# Designing a nanobody against 4-oxalocrotonate tautomerase

The binder covers two helical stretches and their neighbouring loops on 4-oxalocrotonate tautomerase from Alphaproteobacteria. This surface mixes small alanines and other nonpolar residues with acidic and basic side chains. All structures and binding effects described here are computed, not measured.

Target sequence: MPSVRIVTGEWARDRCTELIEAVQAAMVSTIKIPDWDRDITVDVYDATRRAVPTGKSDRFTRVEIKLFSGRSIEAKRALYRAIVDNLAALGVPELETKIILVEVPTPNWGLRGGIAGSEIEIGFKLDV

Starting nanobody: EVQLVESGGGLVQAGGSLRLSCVASGITSRLKFLAWYRQPPGNERDWVATIIRTHEWYADSVKGRFTVSRDNAKNTLYLQMNSLEPEDTATYYCWDGYKRIWGQGTLVTVSS

The two are predicted to dock like this:
């Protein structure tokens, strides 16, 4: 059930679908979501609308992921490595990927027409 | 299970060409996110080229000389390498971004 925002620069304007696929692949392989479970947006900013950390390029990319609470630290580490690796395969330098996880307890998700996530049976393990 | 097997490496003189193949076997239906990497002797593994959905991506060092492609009917990823230089000498690996698996590699040696 992750909800993801990818923030990057102009280099990616014509390649946003591929960024989505790269991050989706990382989540499928490490936190075991089904491949059809896709909620990913890409925001592309030019240099007049974002500042990047000193010494980083237009390819600096931030990946913000809201997900159910309960993933192990091992699953999180694997997710971070996979995102870094997958974005590196699209030309984002490894040191220019920043990942933020926001764990959200299941009652704080309104899903399937407004049902709390704690009231829905989830078809996969959360503690992977 | 999915396995990746590279082939087509060898010795070639500078300016020459080679075509590498990477065959995916096992339980796979589609080659969605595939890449080539290379590891020069004594160095770290470097990204070379990616094919994902309908787009190709290339490292700056190989743009214009290398072409990545795939044949989904044969479950095969290709790397066409033209205008080879001694700096291209490396073991070349294919990689699947969904399965996070590597092939065993194929050695390319470019002599001057």
């Amino acid at each position: 059930m992750p909800s993801v925002r990818i923030v990057t620069g102009e280099w990616a304007r014509d390649r946003c679908t591929e960024l989505i696929e790269a991050v989706q692949a990382a989540m499928v392989s490490t936190i075991k979501i089904p491949d059809w479970d896709r909620d990913i947006t890409v925001d592309v900013y030019d240099a007049t609308r974002r500042a990047v950390p000193t010494g980083k390029s237009d390819r600096f990319t931030r990946v913000e992921i809201k997900l159910f609470s309960g993933r192990s630290i091992e699953a999180k580490r694997a997710l971070y490595r996979a995102i870094v690796d997958n974005l590196a395969a699209l030309g984002v330098p490894e040191l220019e990927t920043k990942i933020i996880l926001v764990e959200v307890p299941t009652p704080n998700w309104g899903l399937r027409g407004g049902i709390a996530g704690s009231e829905i049976e989830i078809g996969f393990k959360l503690d992977v | 299970e999915v396995q990746l097997v590279e082939s087509g490496g060898g010795l070639v003189q500078a300016g020459g060409s080679l075509r590498l193949s990477c065959v995916a076997s096992g339980i796979t239906s589609r080659l969605k996110f595939l890449a080539w990497y290379r590891q020069p002797p004594g160095n770290e593994r470097d990204w070379v080229a990616t094919i994902i959905r309908t787009h190709e991506w290339y490292a700056d060092s190989v743009k214009g000389r290398f072409t990545v492609s795939r044949d989904n009917a044969k479950n095969t990823l290709y790397l066409q390498m033209n205008s080879l230089e001694p700096e291209d000498t490396a073991t070349y690996y294919c990689w699947d971004g969904y399965k996070r698996i590597w092939g065993q590699g194929t050695l390319v040696t470019v002599s001057s």

Numbering runs sequentially along each chain, not by an antibody scheme. Each trial makes one replacement in the binder and compares it with the reference, the best design so far, which is initially the starting nanobody.

## Trial 1: R53P

For binding to the target, is the R53P variant an upgrade or a downgrade?

Prediction: A large downgrade. In the binder's CDR2, R53 lies against the target's T17 and E21, whereas proline makes no consistent contact. The binder's H55 also loses its hydrogen bond to the target's E18. Proline probably lacks the reach and charge this acidic patch suits, and may distort the loop.

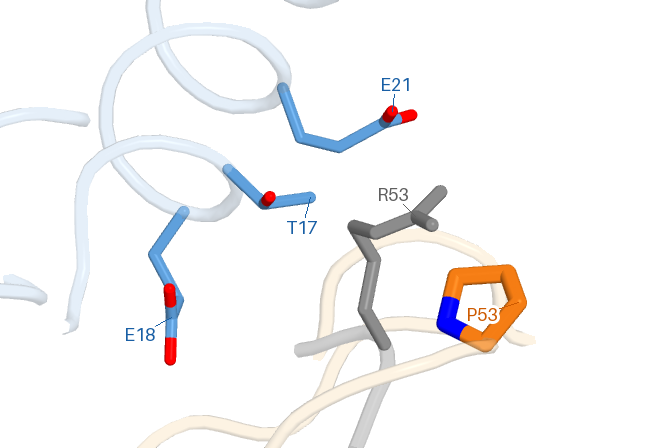
R53P near the target's T17, E18 and E21, with the old side chain gray, the new one orange and target residues blue. Throughout, dashed lines are the polar contacts of just the one model drawn; a bond that most other predictions lack is treated as absent in the text.

## Trial 2: H55L

What is H55L likely to do to binding?

Prediction: Likely nothing. H55, in CDR2, touches the target's R15 and E18 and hydrogen-bonds to E18. Leucine keeps only the packing against E18, which suggests that histidine's other contacts contribute little. The reference keeps H55.

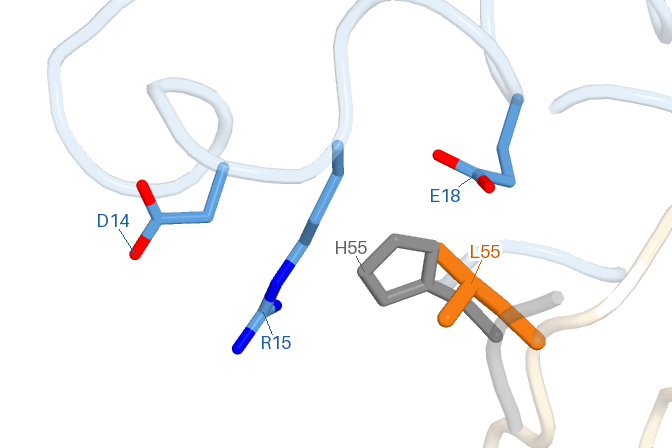
H55L beside the target's D14, R15 and E18.

## Trial 3: W57M

Is the W57M variant likely to gain or lose affinity for the target?

Prediction: Likely to gain affinity. W57, in CDR2, rests on the target's W11, R15, E18 and L90, and methionine keeps all but W11. The binder's I52 now reaches L90 too, although its H55 loses the hydrogen bond to E18. A slimmer, flexible nonpolar side chain may let the loop settle better around L90. W57M joins the reference.

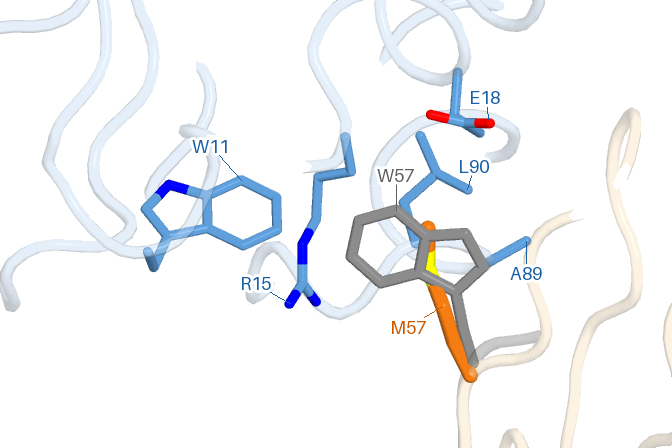
W57M among the target's W11, R15, E18, A89 and L90.

## Trial 4: Y98S

Should Y98S go into the affinity-maturation round?

Prediction: No; it seems to undermine binding severely. Y98, in CDR3, lies across the target's E21, A25 and V28 and hydrogen-bonds to E21 and R38. Serine only grazes the target's A25 and S29. It keeps a hydroxyl, but apparently needs the ring both to cover the helix and to carry that hydroxyl to its partners.

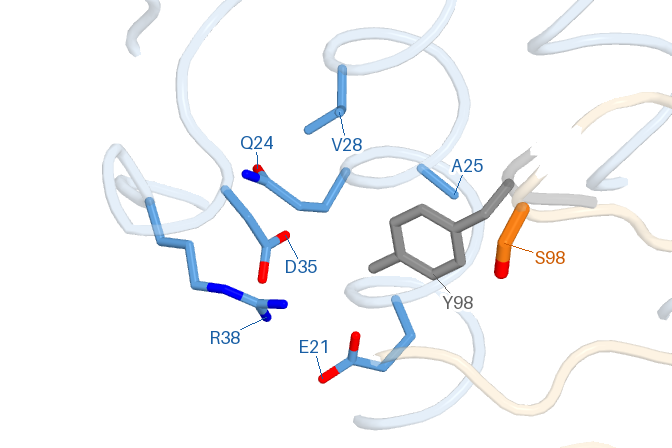
Y98S with the target's E21, Q24, A25, V28, D35 and R38.

## Trial 5: G97E

Is G97E bad news for binding?

Prediction: Yes, very bad news. G97, in CDR3, makes only glancing contact with the target's A25 and N86. With glutamate there, no reliable binding arrangement emerges, so specific contacts cannot explain the loss. One possibility is that the loop passes too close to the target to admit a side chain.

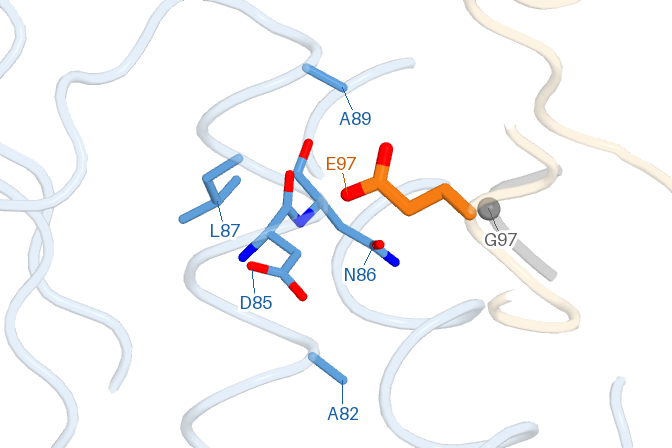
G97E laid onto the earlier design's pose, near the target's A82, D85, N86, L87 and A89.

## Trial 6: Y98K

Rate Y98K: helps, hurts, or neutral?

Prediction: Hurts badly. Of tyrosine's contacts, lysine retains only the packing on the target's A25. The binder's K32 also loses its salt bridges to the target's E21 and D35. Despite these nearby acids, a flexible positive chain seems a poor substitute for a broad ring.

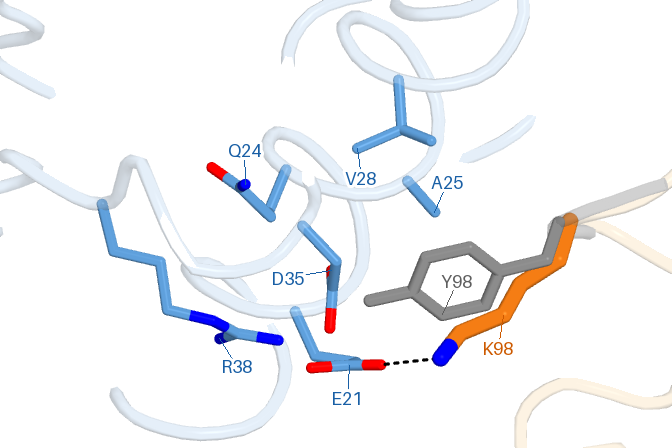
Y98K with the target's E21, Q24, A25, V28, D35 and R38.

## Trial 7: R100K

Is the R100K variant an upgrade or a downgrade for binding?

Prediction: A downgrade. R100, in CDR3, packs against the target's S29 and A82 and forms a salt bridge with D85. Lysine keeps A82 and the bridge and adds a hydrogen bond to N86, but leaves S29. The binder's K32 also loses its bridge to the target's E21. Charge alone appears insufficient, and arginine's broad, flat tip may matter too.

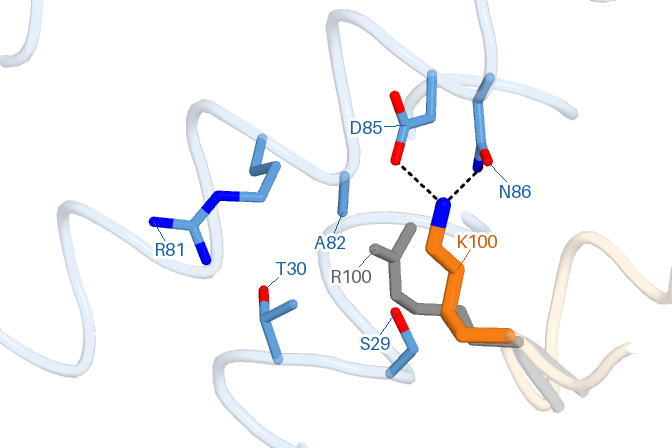
R100K near the target's S29, T30, R81, A82, D85 and N86.

## Trial 8: I52R

What is I52R likely to do to binding?

Prediction: Likely diminish it greatly. I52, in CDR2, nestles among the target's E18, E21, A22 and L90. The arginine variant has no dependable pose. The glutamates might look inviting, but this spot probably needs a compact nonpolar group against A22 and L90.

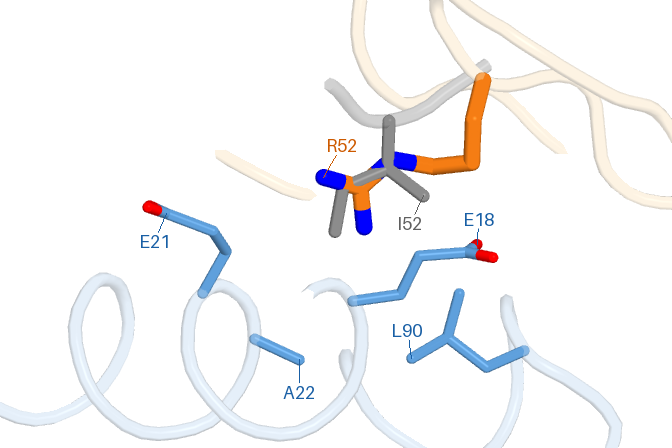
I52R among the target's E18, E21, A22 and L90.

## Trial 9: R100Q

Is the R100Q variant likely to gain or lose affinity?

Prediction: Likely to lose affinity. Glutamine touches the target's A82 and hydrogen-bonds to N86, but gives up the S29 contact and the salt bridge to D85. As with lysine, a new bond to N86 does not seem to make up for arginine's combination of shape and charge.

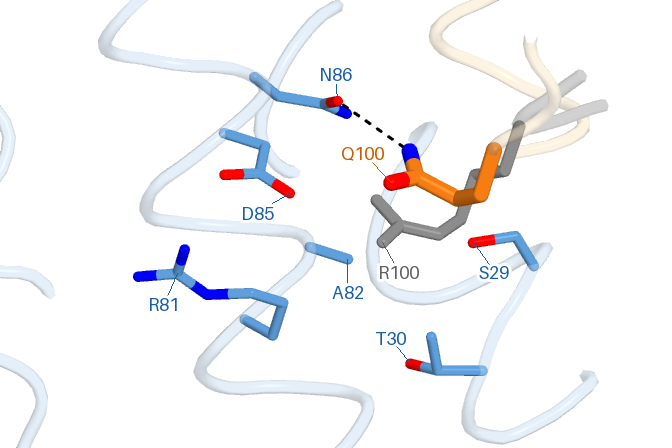
R100Q near the target's S29, T30, R81, A82, D85 and N86.

## Trial 10: F33Y

Should F33Y go into the affinity-maturation round?

Prediction: No; it seems to undermine binding. F33, in CDR1, sits on the target's A22, N86 and A89. Tyrosine gains A25 and a hydrogen bond to the N86 backbone, but loses A89. Burying a hydroxyl in this alanine-rich patch may cost more than the bond repays.

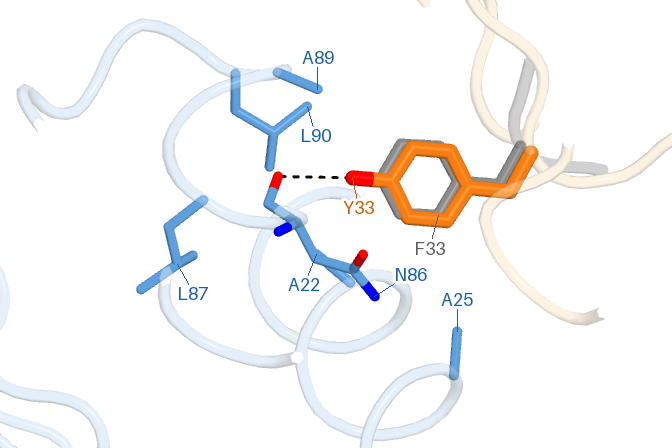
F33Y with the target's A22, A25, N86, L87, A89 and L90.

## Trial 11: Y98I

Is Y98I bad news for binding?

Prediction: Yes, it is bad news, though less so than serine or lysine. Isoleucine merely brushes the target's A25 and S29, without tyrosine's hydrogen bonds, and the binder's K32 loses both salt bridges. Nonpolar character evidently does not replace the ring's reach and polar tip.

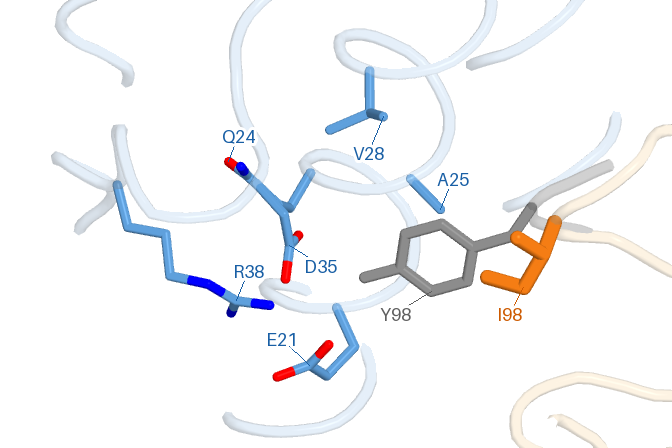
Y98I with the target's E21, Q24, A25, V28, D35 and R38.

## Trial 12: G97Q

Rate G97Q: helps, hurts, or neutral?

Prediction: Hurts badly. Where glycine skims the target's A25 and N86, glutamine leaves the binder without a credible pose. It resembles glutamate in size but is neutral, so negative charge alone is unlikely to explain the G97E result.

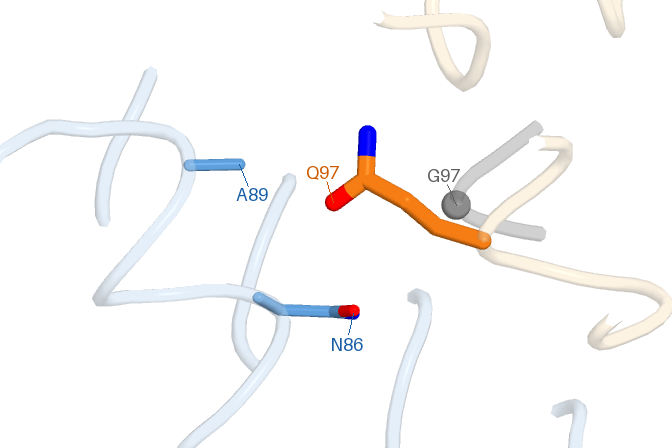
G97Q laid onto the earlier design's pose, near the target's N86 and A89.

## Trial 13: Y98T

Is the Y98T variant an upgrade or a downgrade for binding?

Prediction: A downgrade. Like isoleucine, threonine makes only faint contact with the target's A25 and S29, and the binder's K32 again loses its salt bridges. Its hydroxyl seems too close to the backbone to do tyrosine's job. The contacts do not explain why it fares better than serine.

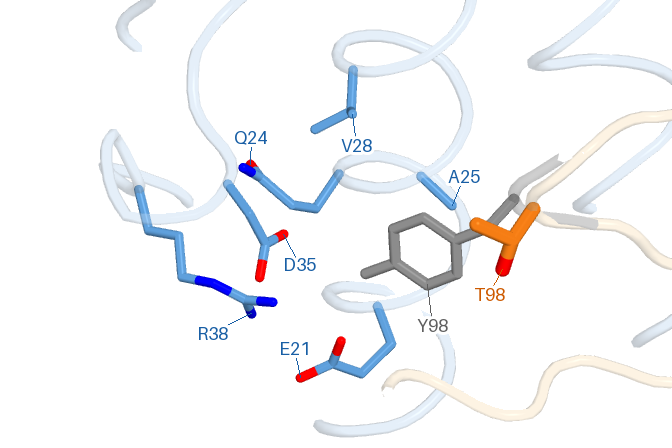
Y98T with the target's E21, Q24, A25, V28, D35 and R38.

## Trial 14: T50S

What is T50S likely to do to binding?

Prediction: Likely diminish it. T50, in CDR2, hydrogen-bonds to the backbone of the target's A89, and serine does the same. Elsewhere, the binder's I52 loses the target's A22, and the binder's K32 trades its salt bridge with E21 for simple packing. Threonine's methyl group may help hold the surrounding residues in place.

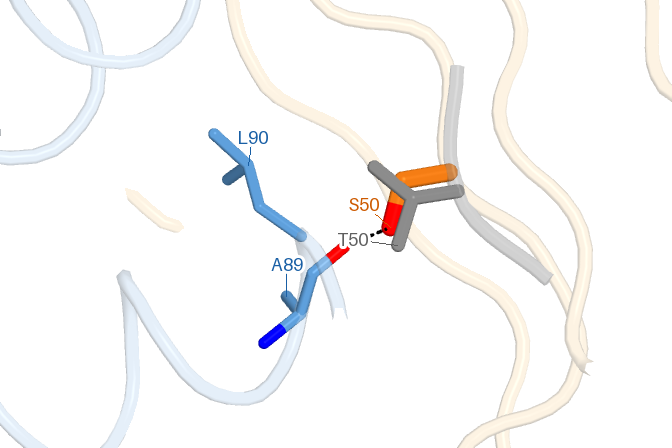
T50S beside the target's A89 and L90.

## Trial 15: G97L

Is the G97L variant likely to gain or lose affinity?

Prediction: Likely to lose a great deal. Glycine's light touch on the target's A25 and N86 again gives way to no trustworthy pose. Charged, polar and nonpolar side chains now share this result, pointing to a lack of room or a need for glycine's backbone flexibility.

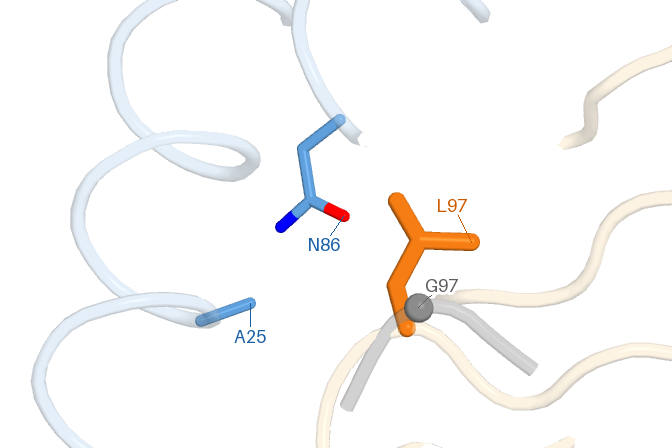
G97L near the target's A25 and N86.

## Trial 16: H55R

Should H55R go into the affinity-maturation round?

Prediction: Yes; it seems to boost binding. In the reference, H55 touches only the target's E18. Arginine packs along D14, R15 and E18, forms a salt bridge with D14 and hydrogen-bonds to its backbone. These gains apparently outweigh the nearby positive charge of the target's R15. H55R joins W57M in the reference.

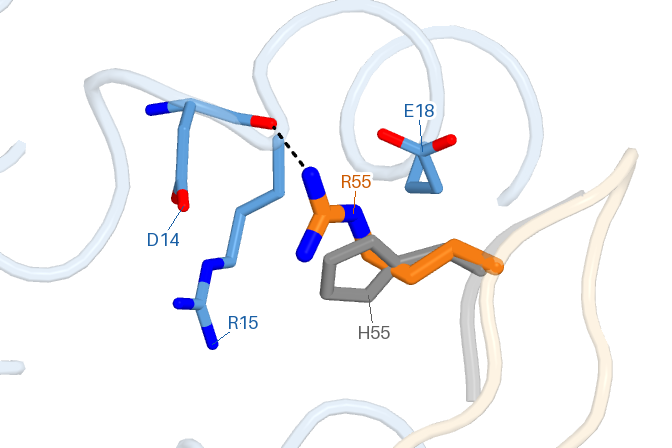
H55R beside the target's D14, R15 and E18.

## Trial 17: G97S

Is G97S bad news for binding?

Prediction: Yes, very bad news. Serine grazes the target's A25 and N86, as glycine does, along with S29. However, the binder's W95 loses its packing against the target's D85, N86 and A89. Even a small side chain seems to shift CDR3 at its neighbour's expense.

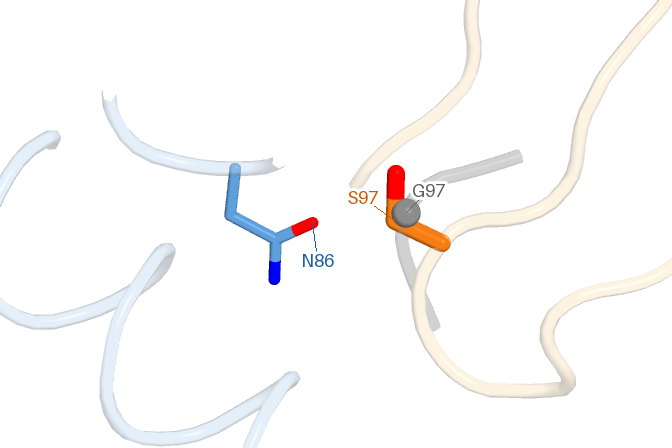
G97S next to the target's N86.

## Trial 18: R55Y

Rate R55Y: helps, hurts, or neutral?

Prediction: Hurts. Tyrosine packs against the target's R15 and E18 and hydrogen-bonds to R15, but gives up all of arginine's contacts with D14. The binder's F33, W47 and M57 also lose some packing. Since neither histidine nor leucine engages D14 either, reaching it is probably arginine's advantage.

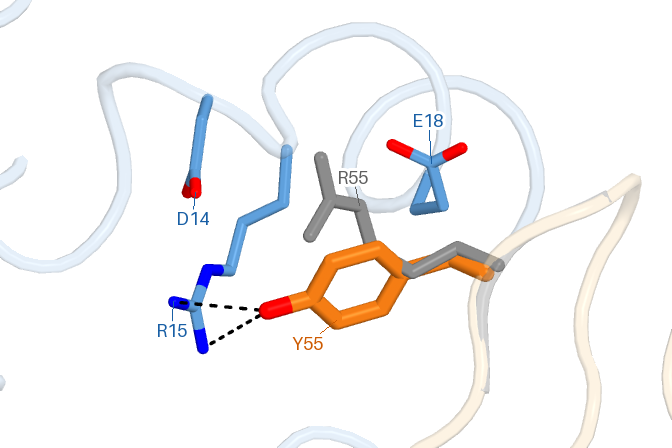
R55Y beside the target's D14, R15 and E18.

## Trial 19: T50I

Is the T50I variant an upgrade or a downgrade for binding?

Prediction: A large downgrade. Isoleucine touches the target's A89 but cannot make threonine's hydrogen bond to its backbone. The binder's F33 and framework W47 both lose A89, including W47's own hydrogen bond. Together with T50S, this suggests that both the hydroxyl and the size of threonine matter.

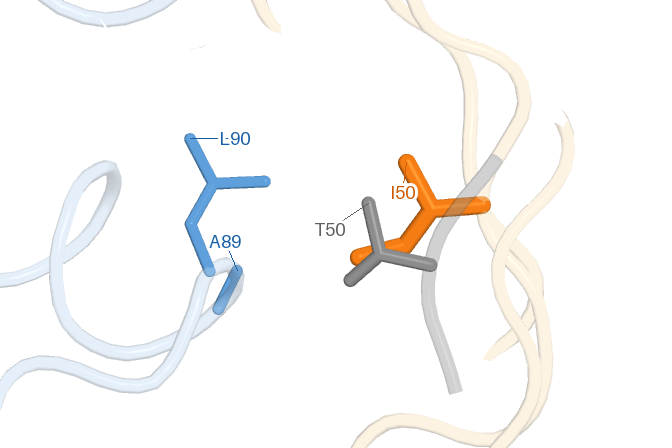
T50I beside the target's A89 and L90.

## The resulting design

The best design carries W57M + H55R. It is predicted to bind far better than the starting nanobody, with a confidently modelled interface.

Final sequence: EVQLVESGGGLVQAGGSLRLSCVASGITSRLKFLAWYRQPPGNERDWVATIIRTREMYADSVKGRFTVSRDNAKNTLYLQMNSLEPEDTATYYCWDGYKRIWGQGTLVTVSS

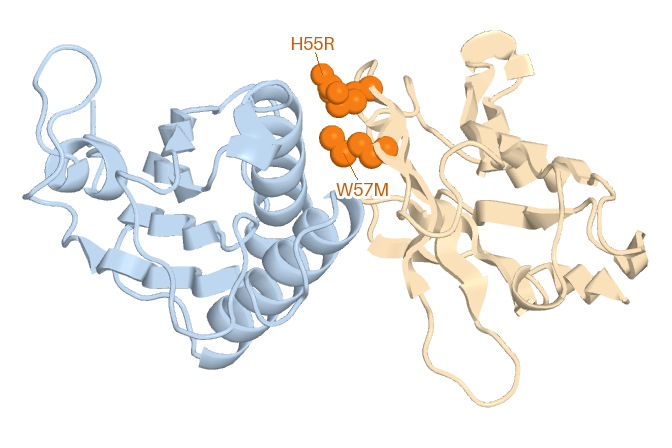
The final complex, with the target pale blue, the binder pale orange and the side chains that differ from the start as orange spheres.

## What this target wants from a binder

The predictions favor compact nonpolar packing around the target's A22, A89 and L90, supplied by the binder's F33, I52 and flexible M57. Binder position 50 suits threonine, which joins W47 in hydrogen-bonding to the target's A89 backbone. In CDR3, they favor tyrosine at 98 to cover the target's A25 and V28 and reach its charged residues, and glycine at 97, which appears to keep W95 seated.

Around this core, they favor arginines facing target acids: binder R53 at E21, R55 at D14 and R100 at D85. The binder's K32 also pairs with the target's D35, though that position is untested.

They argue against adding a side chain at binder position 97, removing the ring at 98, putting arginine at 52 or proline at 53, adding a hydroxyl at 33, or removing one at 50. Even the conservative T50S and R100K are predicted to weaken binding, so shape appears to count alongside chemistry.